# Mutating a minibinder against an S-Ena endospore appendage

The starting design is a 67-residue minibinder that lays helices 1 and 3 against the strands and neighbouring loops of its target, an S-Ena type endospore appendage protein from Neobacillus niacini. Nothing here has been made or tested, and all structures and binding effects are predictions.

Target sequence: MKVKKKKEKKKPSKTVVSSKICGNILLRDEVTIQEIWQNQISAKSIVDVSVFNSSRSLGEIFVIVNRKGKNPVSFTVPPGNTNSVSVDQVESITVNRMGEGIIEGRFCLDAHFVIFDRKDKK

Starting binder: SDAEGYKMFPRLHDEVQETKGMSPAEQRAFLRRKLDELLAEPYSESLKRMFRNYARYLVRRYIGEEQ

Co-folded model of the target and the binder:
């Protein structure tokens, strides 16, 4: 019989911790790039990246999502539009001004971290 | 083409990460060489300005400016 312990309940406990971070984007004059997020948590992550470019902006936003050990994801956001992606293993996110015009916008990030309970690691 | 050039921003980031064992001065020199390679390509002036600004960001974020 099975005594003991177990492994079969095989439930390595995992917890998903989520956070939401929103902010403004203003790229004008000498400010042509803004880092909107960097990952300082070593847990596995997925980030839902949403970037809005105001209809008053005079150019597109170039979004760069760098990942640890994987190809980066990038996309553009024209004035008046919102583009969103879900990306795993995110290391950092920047928004970059395309062209010379003033850019105004907003971003929202929903970060999800998977944390495994170590007392189950047998 | 500029379309190909946009792919170089994430690569430049990754290349800078590979320099972690160097001194800051060596890292800046490495990044300067990589930037010069990009600026020698027939990209638009707008894209070249983006490369310069992104390189400055990488210095500030990962290496440290001399001031």
């Amino acid at each position: 019989m099975k005594v003991k312990k177990k492994k079969e309940k095989k439930k390595p406990s995992k917890t998903v911790v989520s956070s939401k971070i929103c902010g403004n984007i203003l790229l004008r004059d000498e400010v042509t790039i803004q880092e909107i997020w960097q990952n300082q948590i070593s847990a596995k992550s997925i980030v839902d990246v949403s970037v809005f470019n105001s209809s008053r902006s005079l150019g597109e936003i170039f979004v760069i999502v760098n990942r640890k050990g994987k190809n980066p994801v990038s996309f553009t956001v024209p004035p008046g539009n919102t583009n969103s992606v879900s990306v795993d293993q995110v290391e950092s996110i920047t928004v970059n001004r395309m062209g010379e015009g003033i850019i105004e916008g907003r971003f929202c990030l929903d970060a999800h971290f998977v944390i495994f309970d170590r007392k189950d690691k047998k | 083409s500029d379309a190909e050039g946009y792919k170089m921003f994430p690569r430049l980031h990754d290349e800078v990460q590979e320099t972690k064992g160097m001194s800051p001065a060596e890292q800046r020199a490495f990044l300067r060489r990589k930037l010069d390679e990009l600026l020698a390509e027939p990209y638009s002036e707008s894209l070249k300005r983006m490369f310069r600004n992104y390189a400055r960001y990488l210095v500030r974020r990962y290496i440290g400016e001399e001031q």

The binder's Tyr6, Phe9, Met50 and Tyr54 cover a hydrophobic patch formed by the target's Ile33, Phe62, Ile64 and Met98. On either side, the binder's Arg49 and Arg61 form salt bridges with the target's Glu100 and Glu35, respectively. Each variant mutates the best design so far and is compared with it.

## S46R

Would you expect S46R to push predicted affinity up or down?

Result: Down, and the starting design stays. The binder's Ser46, in helix 3, hydrogen bonds to the backbone of the target's Gly99. With arginine there, no reliable binding position emerges. The longer side chain may fit poorly in these surroundings.

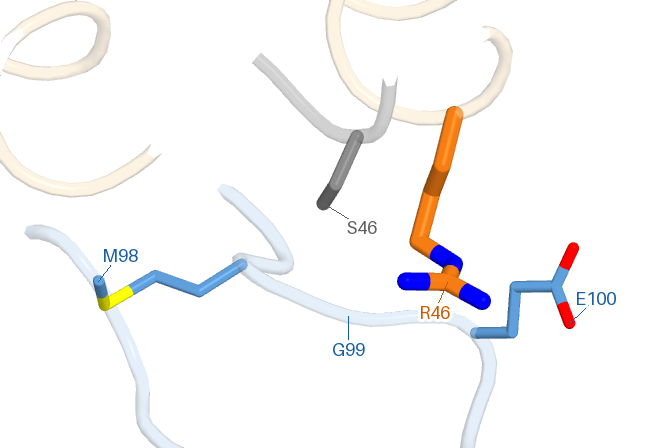
S46R beside the target's Met98, Gly99 and Glu100, with the old side chain gray, the new one orange and target residues blue. These views use one predicted model apiece and draw its polar contacts as dashes; a bond that most other predictions lack is treated as absent in the text.

## S46R and R61Q

If I introduce S46R together with R61Q, does predicted binding go down?

Result: Yes, it drops, and the placement is again uncertain. Glutamine cannot reproduce the salt bridge from helix 3's Arg61 to the target's Glu35. However, S46R already does harm alone, so this says little about R61Q.

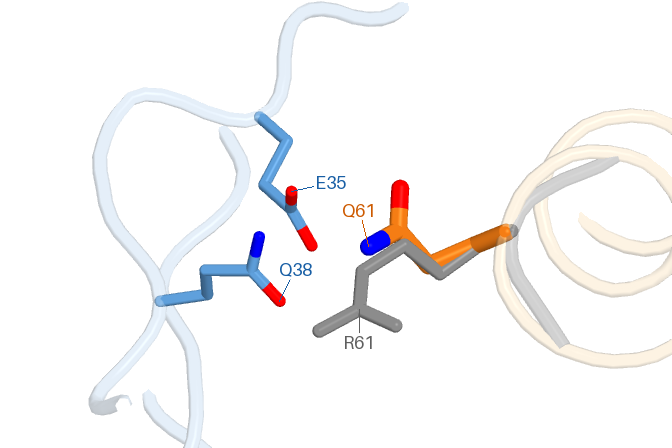
R61Q, laid onto the earlier pose, with the target's Glu35 and Gln38.

## F9L

Does F9L weaken or strengthen modelled binding?

Result: It strengthens it greatly, and F9L is carried forward. Leucine in helix 1 touches the target's Phe62 and Ile64, just as phenylalanine does. Elsewhere, the binder's Tyr6 gains a hydrogen bond to the target's Gly99 backbone, and its Ser46 gains one to Glu100. A smaller hydrophobic side chain may let the helices settle more comfortably.

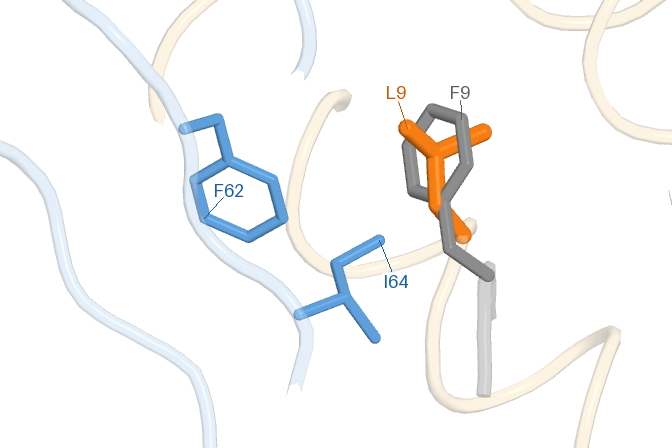
F9L with the target's Phe62 and Ile64.

## Y6R and R61G

What is your guess for Y6R with R61G: predicted affinity up or down?

Result: Down, so neither is kept. Arginine at binder position 6 still lies against the target's Phe62 and Met98, but loses the hydrogen bond to Gly99. Glycine at 61 gives up the salt bridge to the target's Glu35 and tends to destabilize helices. Either mutation could be responsible.

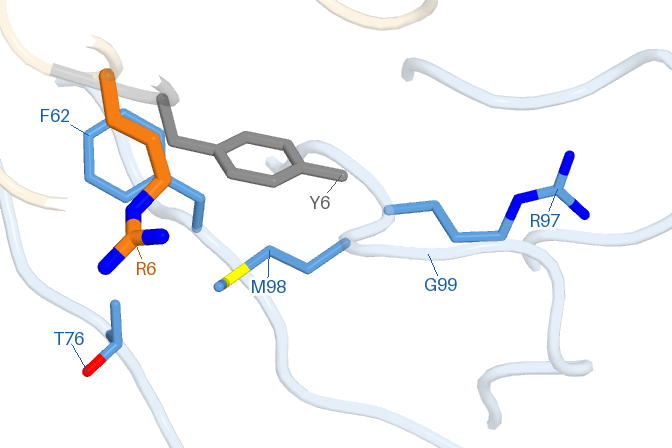
Y6R with the target's Phe62, Thr76, Arg97, Met98 and Gly99.

## Y6K and K7Q

If I introduce Y6K and K7Q in helix 1, does predicted binding fall?

Result: Yes, steeply. The binder's Lys6 forms a salt bridge with the target's Glu60 and a hydrogen bond with Thr76, but leaves Met98 and Gly99. Binder position 7 only grazes the target before mutation and has no lasting contact afterwards. The new polar contacts seem a poor exchange for the tyrosine's, though K7Q may contribute.

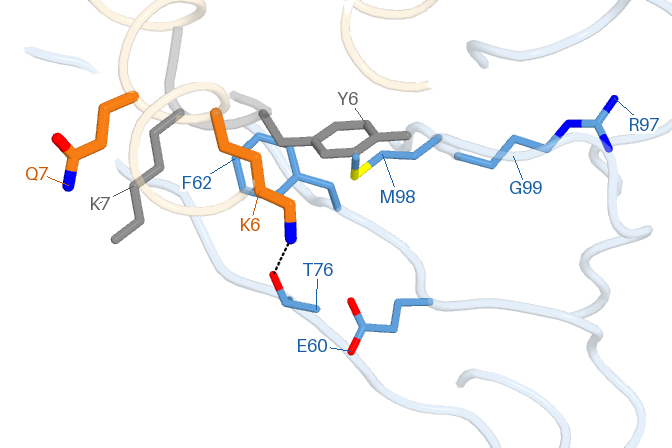
Y6K and K7Q with the target's Glu60, Phe62, Thr76, Met98 and Gly99.

## R49Y and M50S

Do R49Y and M50S in helix 3 weaken or strengthen computed binding?

Result: Neither; it is about steady, and the F9L design remains the best so far. Binder position 49 trades its salt bridge with the target's Glu100 for packing against Glu30 and Thr32. Serine at 50 gives up most of methionine's contact with the target's Thr32, Ile33, Asn96 and Arg97. Gains and losses may cancel.

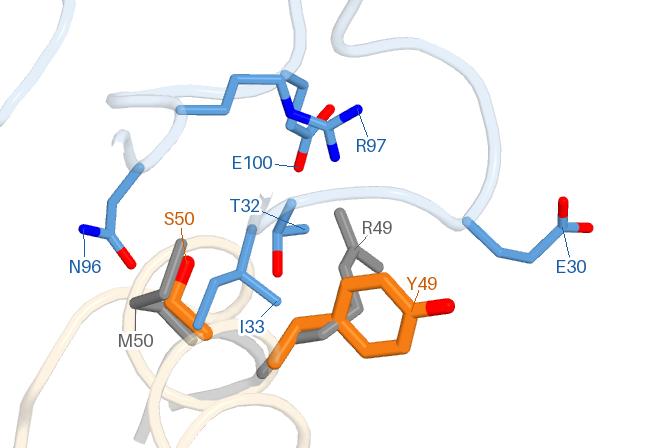
R49Y and M50S with the target's Glu30, Thr32, Ile33, Asn96, Arg97 and Glu100.

## Y6E and Y57W

Which way do you think Y6E and Y57W move predicted affinity?

Result: Neither direction, it seems, and they are set aside. The binder's Glu6 keeps only the contact with the target's Phe62. In helix 3, Trp57 loses tyrosine's hydrogen bonds to the target's Glu35 and Ser92 but adds packing against Ile33. The larger ring might offset the losses at position 6.

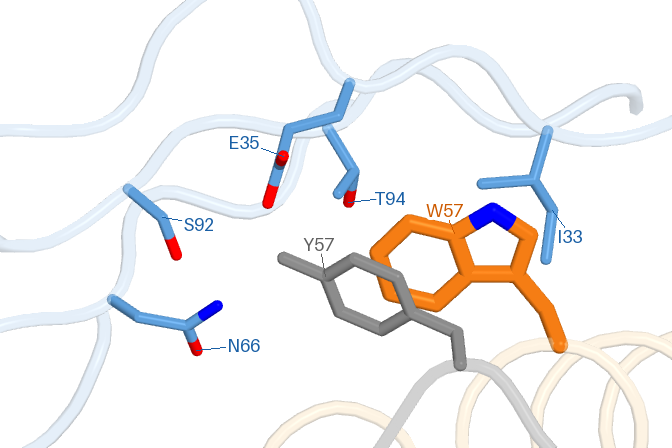
Y57W with the target's Ile33, Glu35, Asn66, Ser92 and Thr94.

## Y54F and R61Q

If I introduce Y54F and R61Q, does modelled binding go down?

Result: No, it goes up, and both mutations are carried forward. The binder shifts on the target. Its Phe54 rests on the target's Ile64 and Asn96, where tyrosine touches Ile33 and Ile64. Its Gln61 lies against the target's Asn66, giving up the Glu35 salt bridge, while its Tyr6 moves off Phe62 toward Gly99 and Glu100. Removing a hydroxyl may suit the hydrophobic patch, but the two mutations cannot be credited separately.

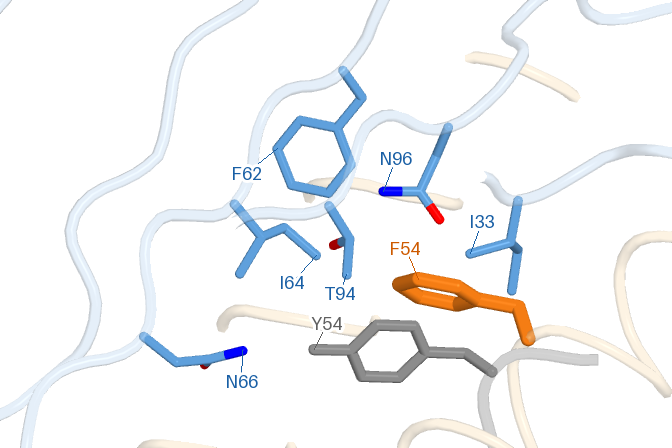
Y54F with the target's Ile33, Phe62, Ile64 and Asn96.

## K20R and F54L

Do K20R and F54L weaken or strengthen predicted binding?

Result: They weaken it sharply, leaving no dependable model of the complex. Before mutation, the binder's Lys20, in a loop, hydrogen bonds to the target's Asn71. Arginine keeps the charge, whereas leucine at 54 removes a central aromatic ring. That makes F54L the likelier cause, though it is not isolated.

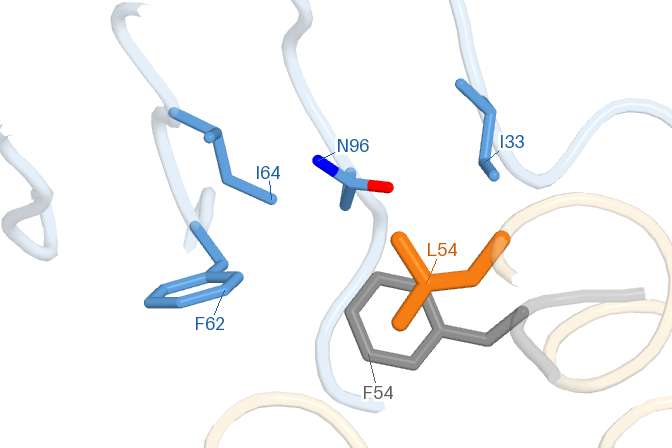
F54L with the target's Ile33, Phe62, Ile64 and Asn96.

## H13F

In your view, does H13F raise or lower computed affinity?

Result: It barely moves, so the binder keeps His13 in helix 1. Both rings sit against the target's Phe62, Ile64 and Pro72, and phenylalanine also reaches Ser74. Either flat ring seems adequate for this surface.

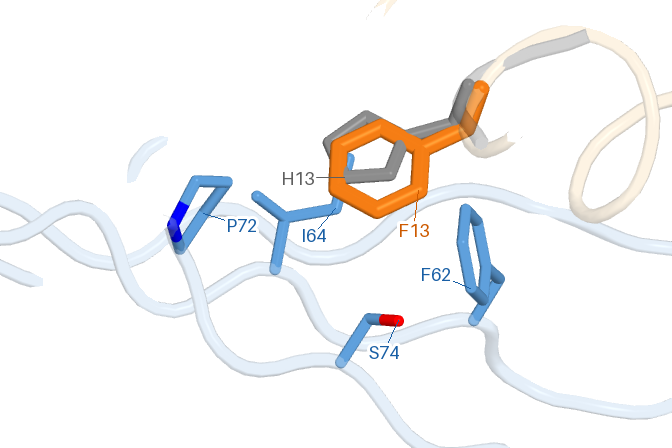
H13F with the target's Phe62, Ile64, Pro72 and Ser74.

## F54T and Y62H

If I introduce F54T and Y62H in helix 3, does predicted binding drop?

Result: Yes, it drops, and the binder changes position. Its small, polar Thr54 leaves the target's Ile64 and Asn96 and only brushes Ile33. The binder's Tyr62 hydrogen bonds to the target's Asn66 and touches Pro72, while histidine does neither. Both losses plausibly matter.

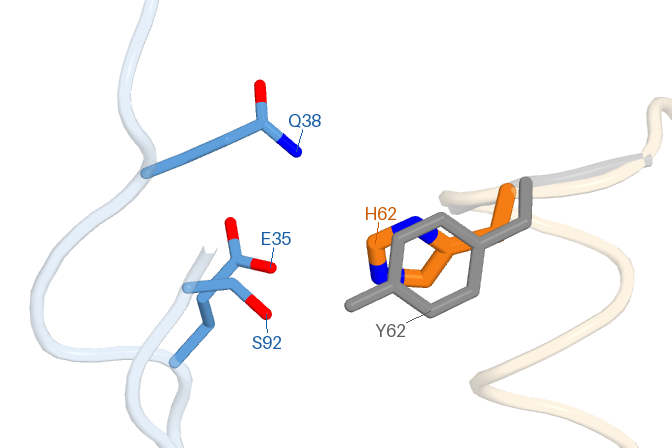
Y62H, with the earlier binder laid onto the new pose, beside the target's Glu35, Gln38 and Ser92.

## K20Y and N53S

Do K20Y and N53S weaken or strengthen modelled binding?

Result: Neither; it holds about level, and they are not kept. The binder's Tyr20 loses the hydrogen bond to the target's Asn71. In helix 3, both asparagine and serine at 53 just skim the target near Thr32. These positions appear peripheral.

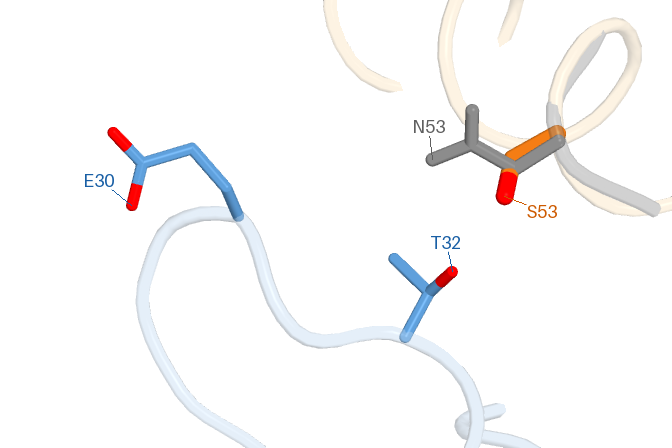
N53S with the target's Glu30 and Thr32.

## S46R and M50E

Would you expect S46R with M50E to send predicted affinity up or down?

Result: Up, and both are carried forward. The binder's Glu50 keeps methionine's contact with the target's Thr32 and adds a salt bridge to Arg97. The binder's Ser46 has no stable contact in this pose, whereas Arg46 hydrogen bonds to the backbone of the target's Glu100, although it sits near the like-charged Arg97.

S46R does harm in the starting design, so context seems to matter. The shifted pose may give arginine room, or Glu50 may ease the repulsion. Neither mutation is tried alone in this pose.

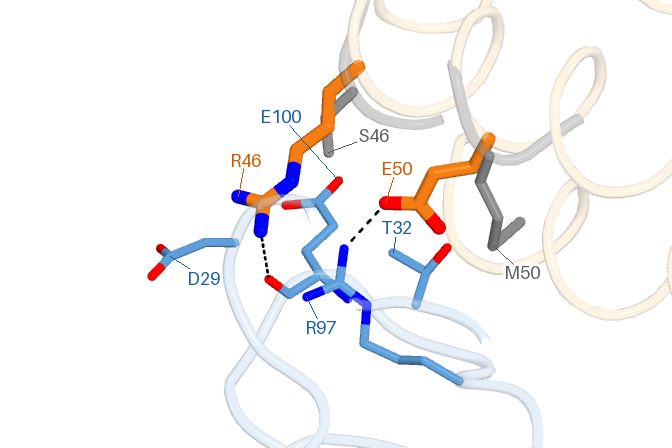
S46R and M50E with the target's Asp29, Thr32, Arg97 and Glu100.

## Y57W and Q61F

If I introduce Y57W and Q61F, does computed binding go down?

Result: Yes, a long way, and the binder has no clear placement. Before mutation, its Tyr57 lies against the target's Ile64 and Thr94 and hydrogen bonds to Asn66, which its Gln61 also touches. Two larger side chains may crowd this spot. Trp57 is tolerated alongside Y6E in the earlier pose, so tryptophan alone may not be the problem.

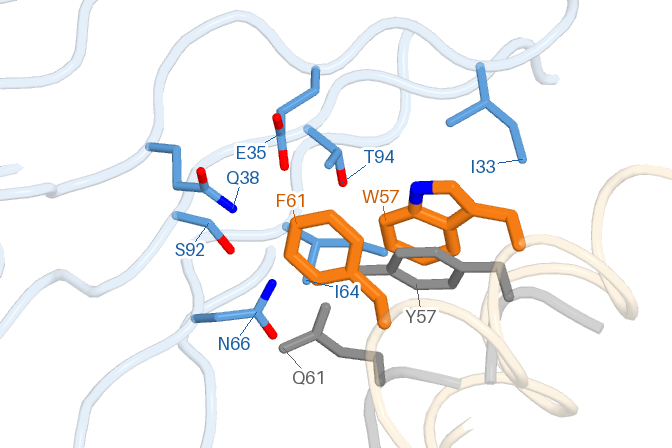
Y57W and Q61F with the target's Ile33, Glu35, Ile64, Asn66 and Thr94.

## F54L and Y62N

Do F54L and Y62N weaken or strengthen predicted binding?

Result: They weaken it greatly, and the model cannot place the binder with confidence. The mutations remove the binder's Phe54 ring from the target's Phe62, Ile64 and Asn96, and its Tyr62 ring from Asn66 and Pro72. Every variant without a ring at 54 fares worse, which suggests one is needed, though each carries a second mutation.

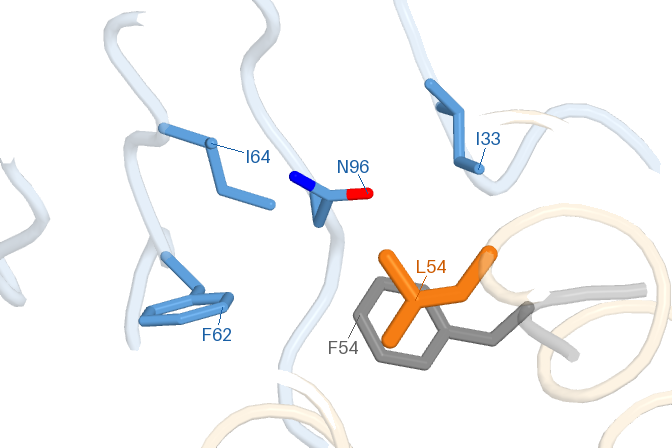
F54L with the target's Ile33, Phe62, Ile64 and Asn96.

## Q17F and E50D

What do you expect from Q17F and E50D: higher or lower modelled affinity?

Result: Lower. The binder's Asp50 keeps the salt bridge to the target's Arg97 and the contact with Thr32. In helix 1, Phe17 touches the target's Asn71 as well as Pro72, while the binder's Lys20 loses its hydrogen bond to Asn71. The contacts do not clearly explain the decline, though aspartate generally suits helices less well than glutamate.

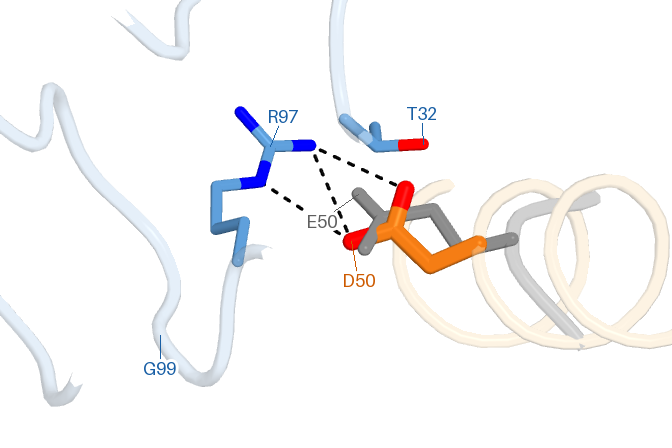
E50D with the target's Thr32, Arg97 and Gly99.

## Y6M and Q17M

If I introduce Y6M and Q17M, does predicted binding decline?

Result: Yes, markedly. The binder's Met17 touches the target's Pro72, as glutamine does. Its Met6, however, only grazes the region where tyrosine lies against the target's Met98, Gly99 and Glu100, and cannot form the hydrogen bond to Gly99. Position 6 is therefore the likelier cause.

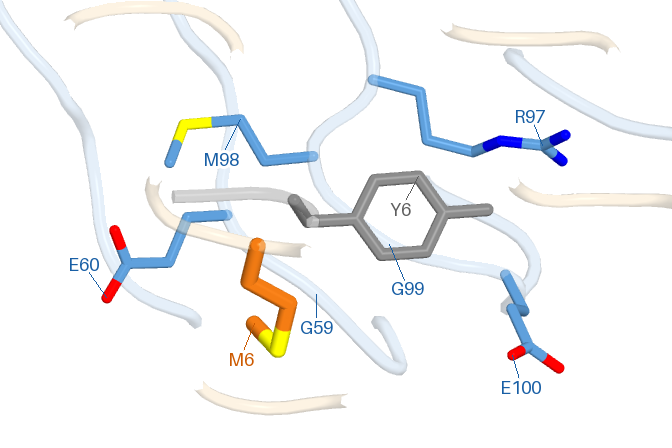
Y6M with the target's Gly59, Met98, Gly99 and Glu100.

## Y6H and D14E

Do Y6H and D14E weaken or strengthen computed binding?

Result: They weaken it greatly. The binder's His6 retains tyrosine's contacts and adds a hydrogen bond to the target's Glu100. Position 14, also in helix 1, has no lasting target contact before or after. The contacts do not explain this outcome.

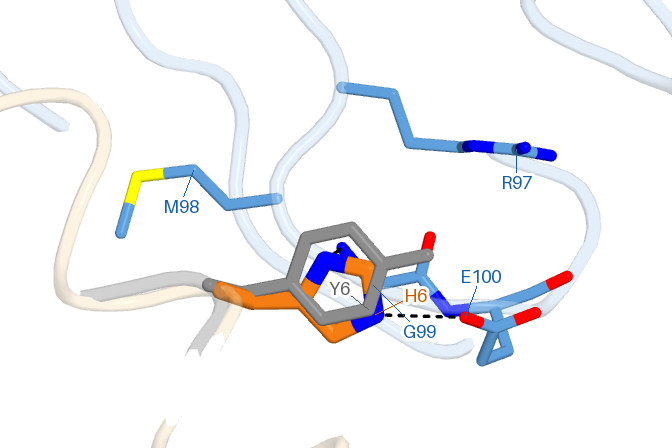
Y6H with the target's Arg97, Met98, Gly99 and Glu100.

## H13Q and Y57F

Do you think H13Q and Y57F push predicted affinity up or down?

Result: Far down, with no trustworthy pose. H13Q removes the binder's ring from the target's Phe62, Ile64 and Pro72. Y57F removes the hydroxyl that hydrogen bonds to the target's Asn66. Either loss, or both, could account for it.

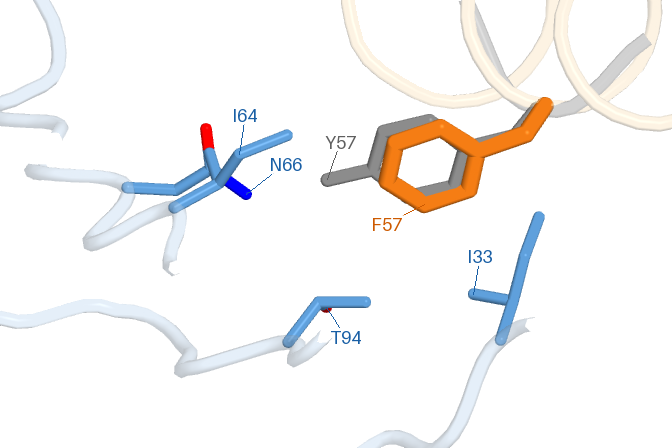
Y57F, laid onto the earlier pose, with the target's Ile33, Ile64, Asn66 and Thr94.

## The resulting design

The best design overall carries F9L, S46R, M50E, Y54F and R61Q. It is predicted to bind far better than the starting design, and its interface is modelled with confidence.

Final binder: SDAEGYKMLPRLHDEVQETKGMSPAEQRAFLRRKLDELLAEPYSERLKREFRNFARYLVRQYIGEEQ

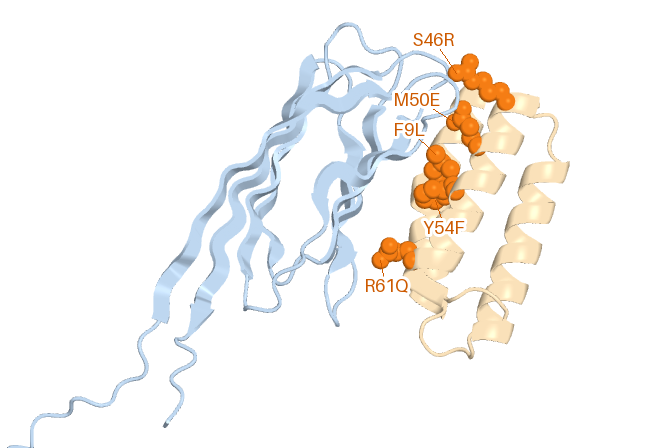
The final complex, with the target pale blue, the binder pale orange and side chains that differ from the start as orange spheres.

## What this target wants from a binder

The predictions favor covering the target's Phe62 and Ile64 with flat rings: phenylalanine at binder position 54, and histidine or phenylalanine at 13. At position 9 they prefer leucine to phenylalanine, the only gain traced to a single mutation, although Leu9 is not a main contact in the final pose.

Around this center, they favor side chains that combine packing with a polar contact. The binder's Tyr6 lies along the target's Met98 to Glu100 and hydrogen bonds to the Gly99 backbone. Its Tyr57 and Tyr62 hydrogen bond to the target's Asn66, with Gln61 alongside. Its Glu50 pairs with the target's Arg97 and is favored together with Arg46. Binder positions 20 and 53 appear more tolerant.

The predictions argue against losing the ring at binder position 54, enlarging 57 and 61 together, or replacing Tyr6 or Tyr62, though this evidence comes from paired mutations. They also caution against judging a design by an added salt bridge or hydrogen bond, since variants with Lys6 and His6 gain such contacts and are still predicted to bind far worse.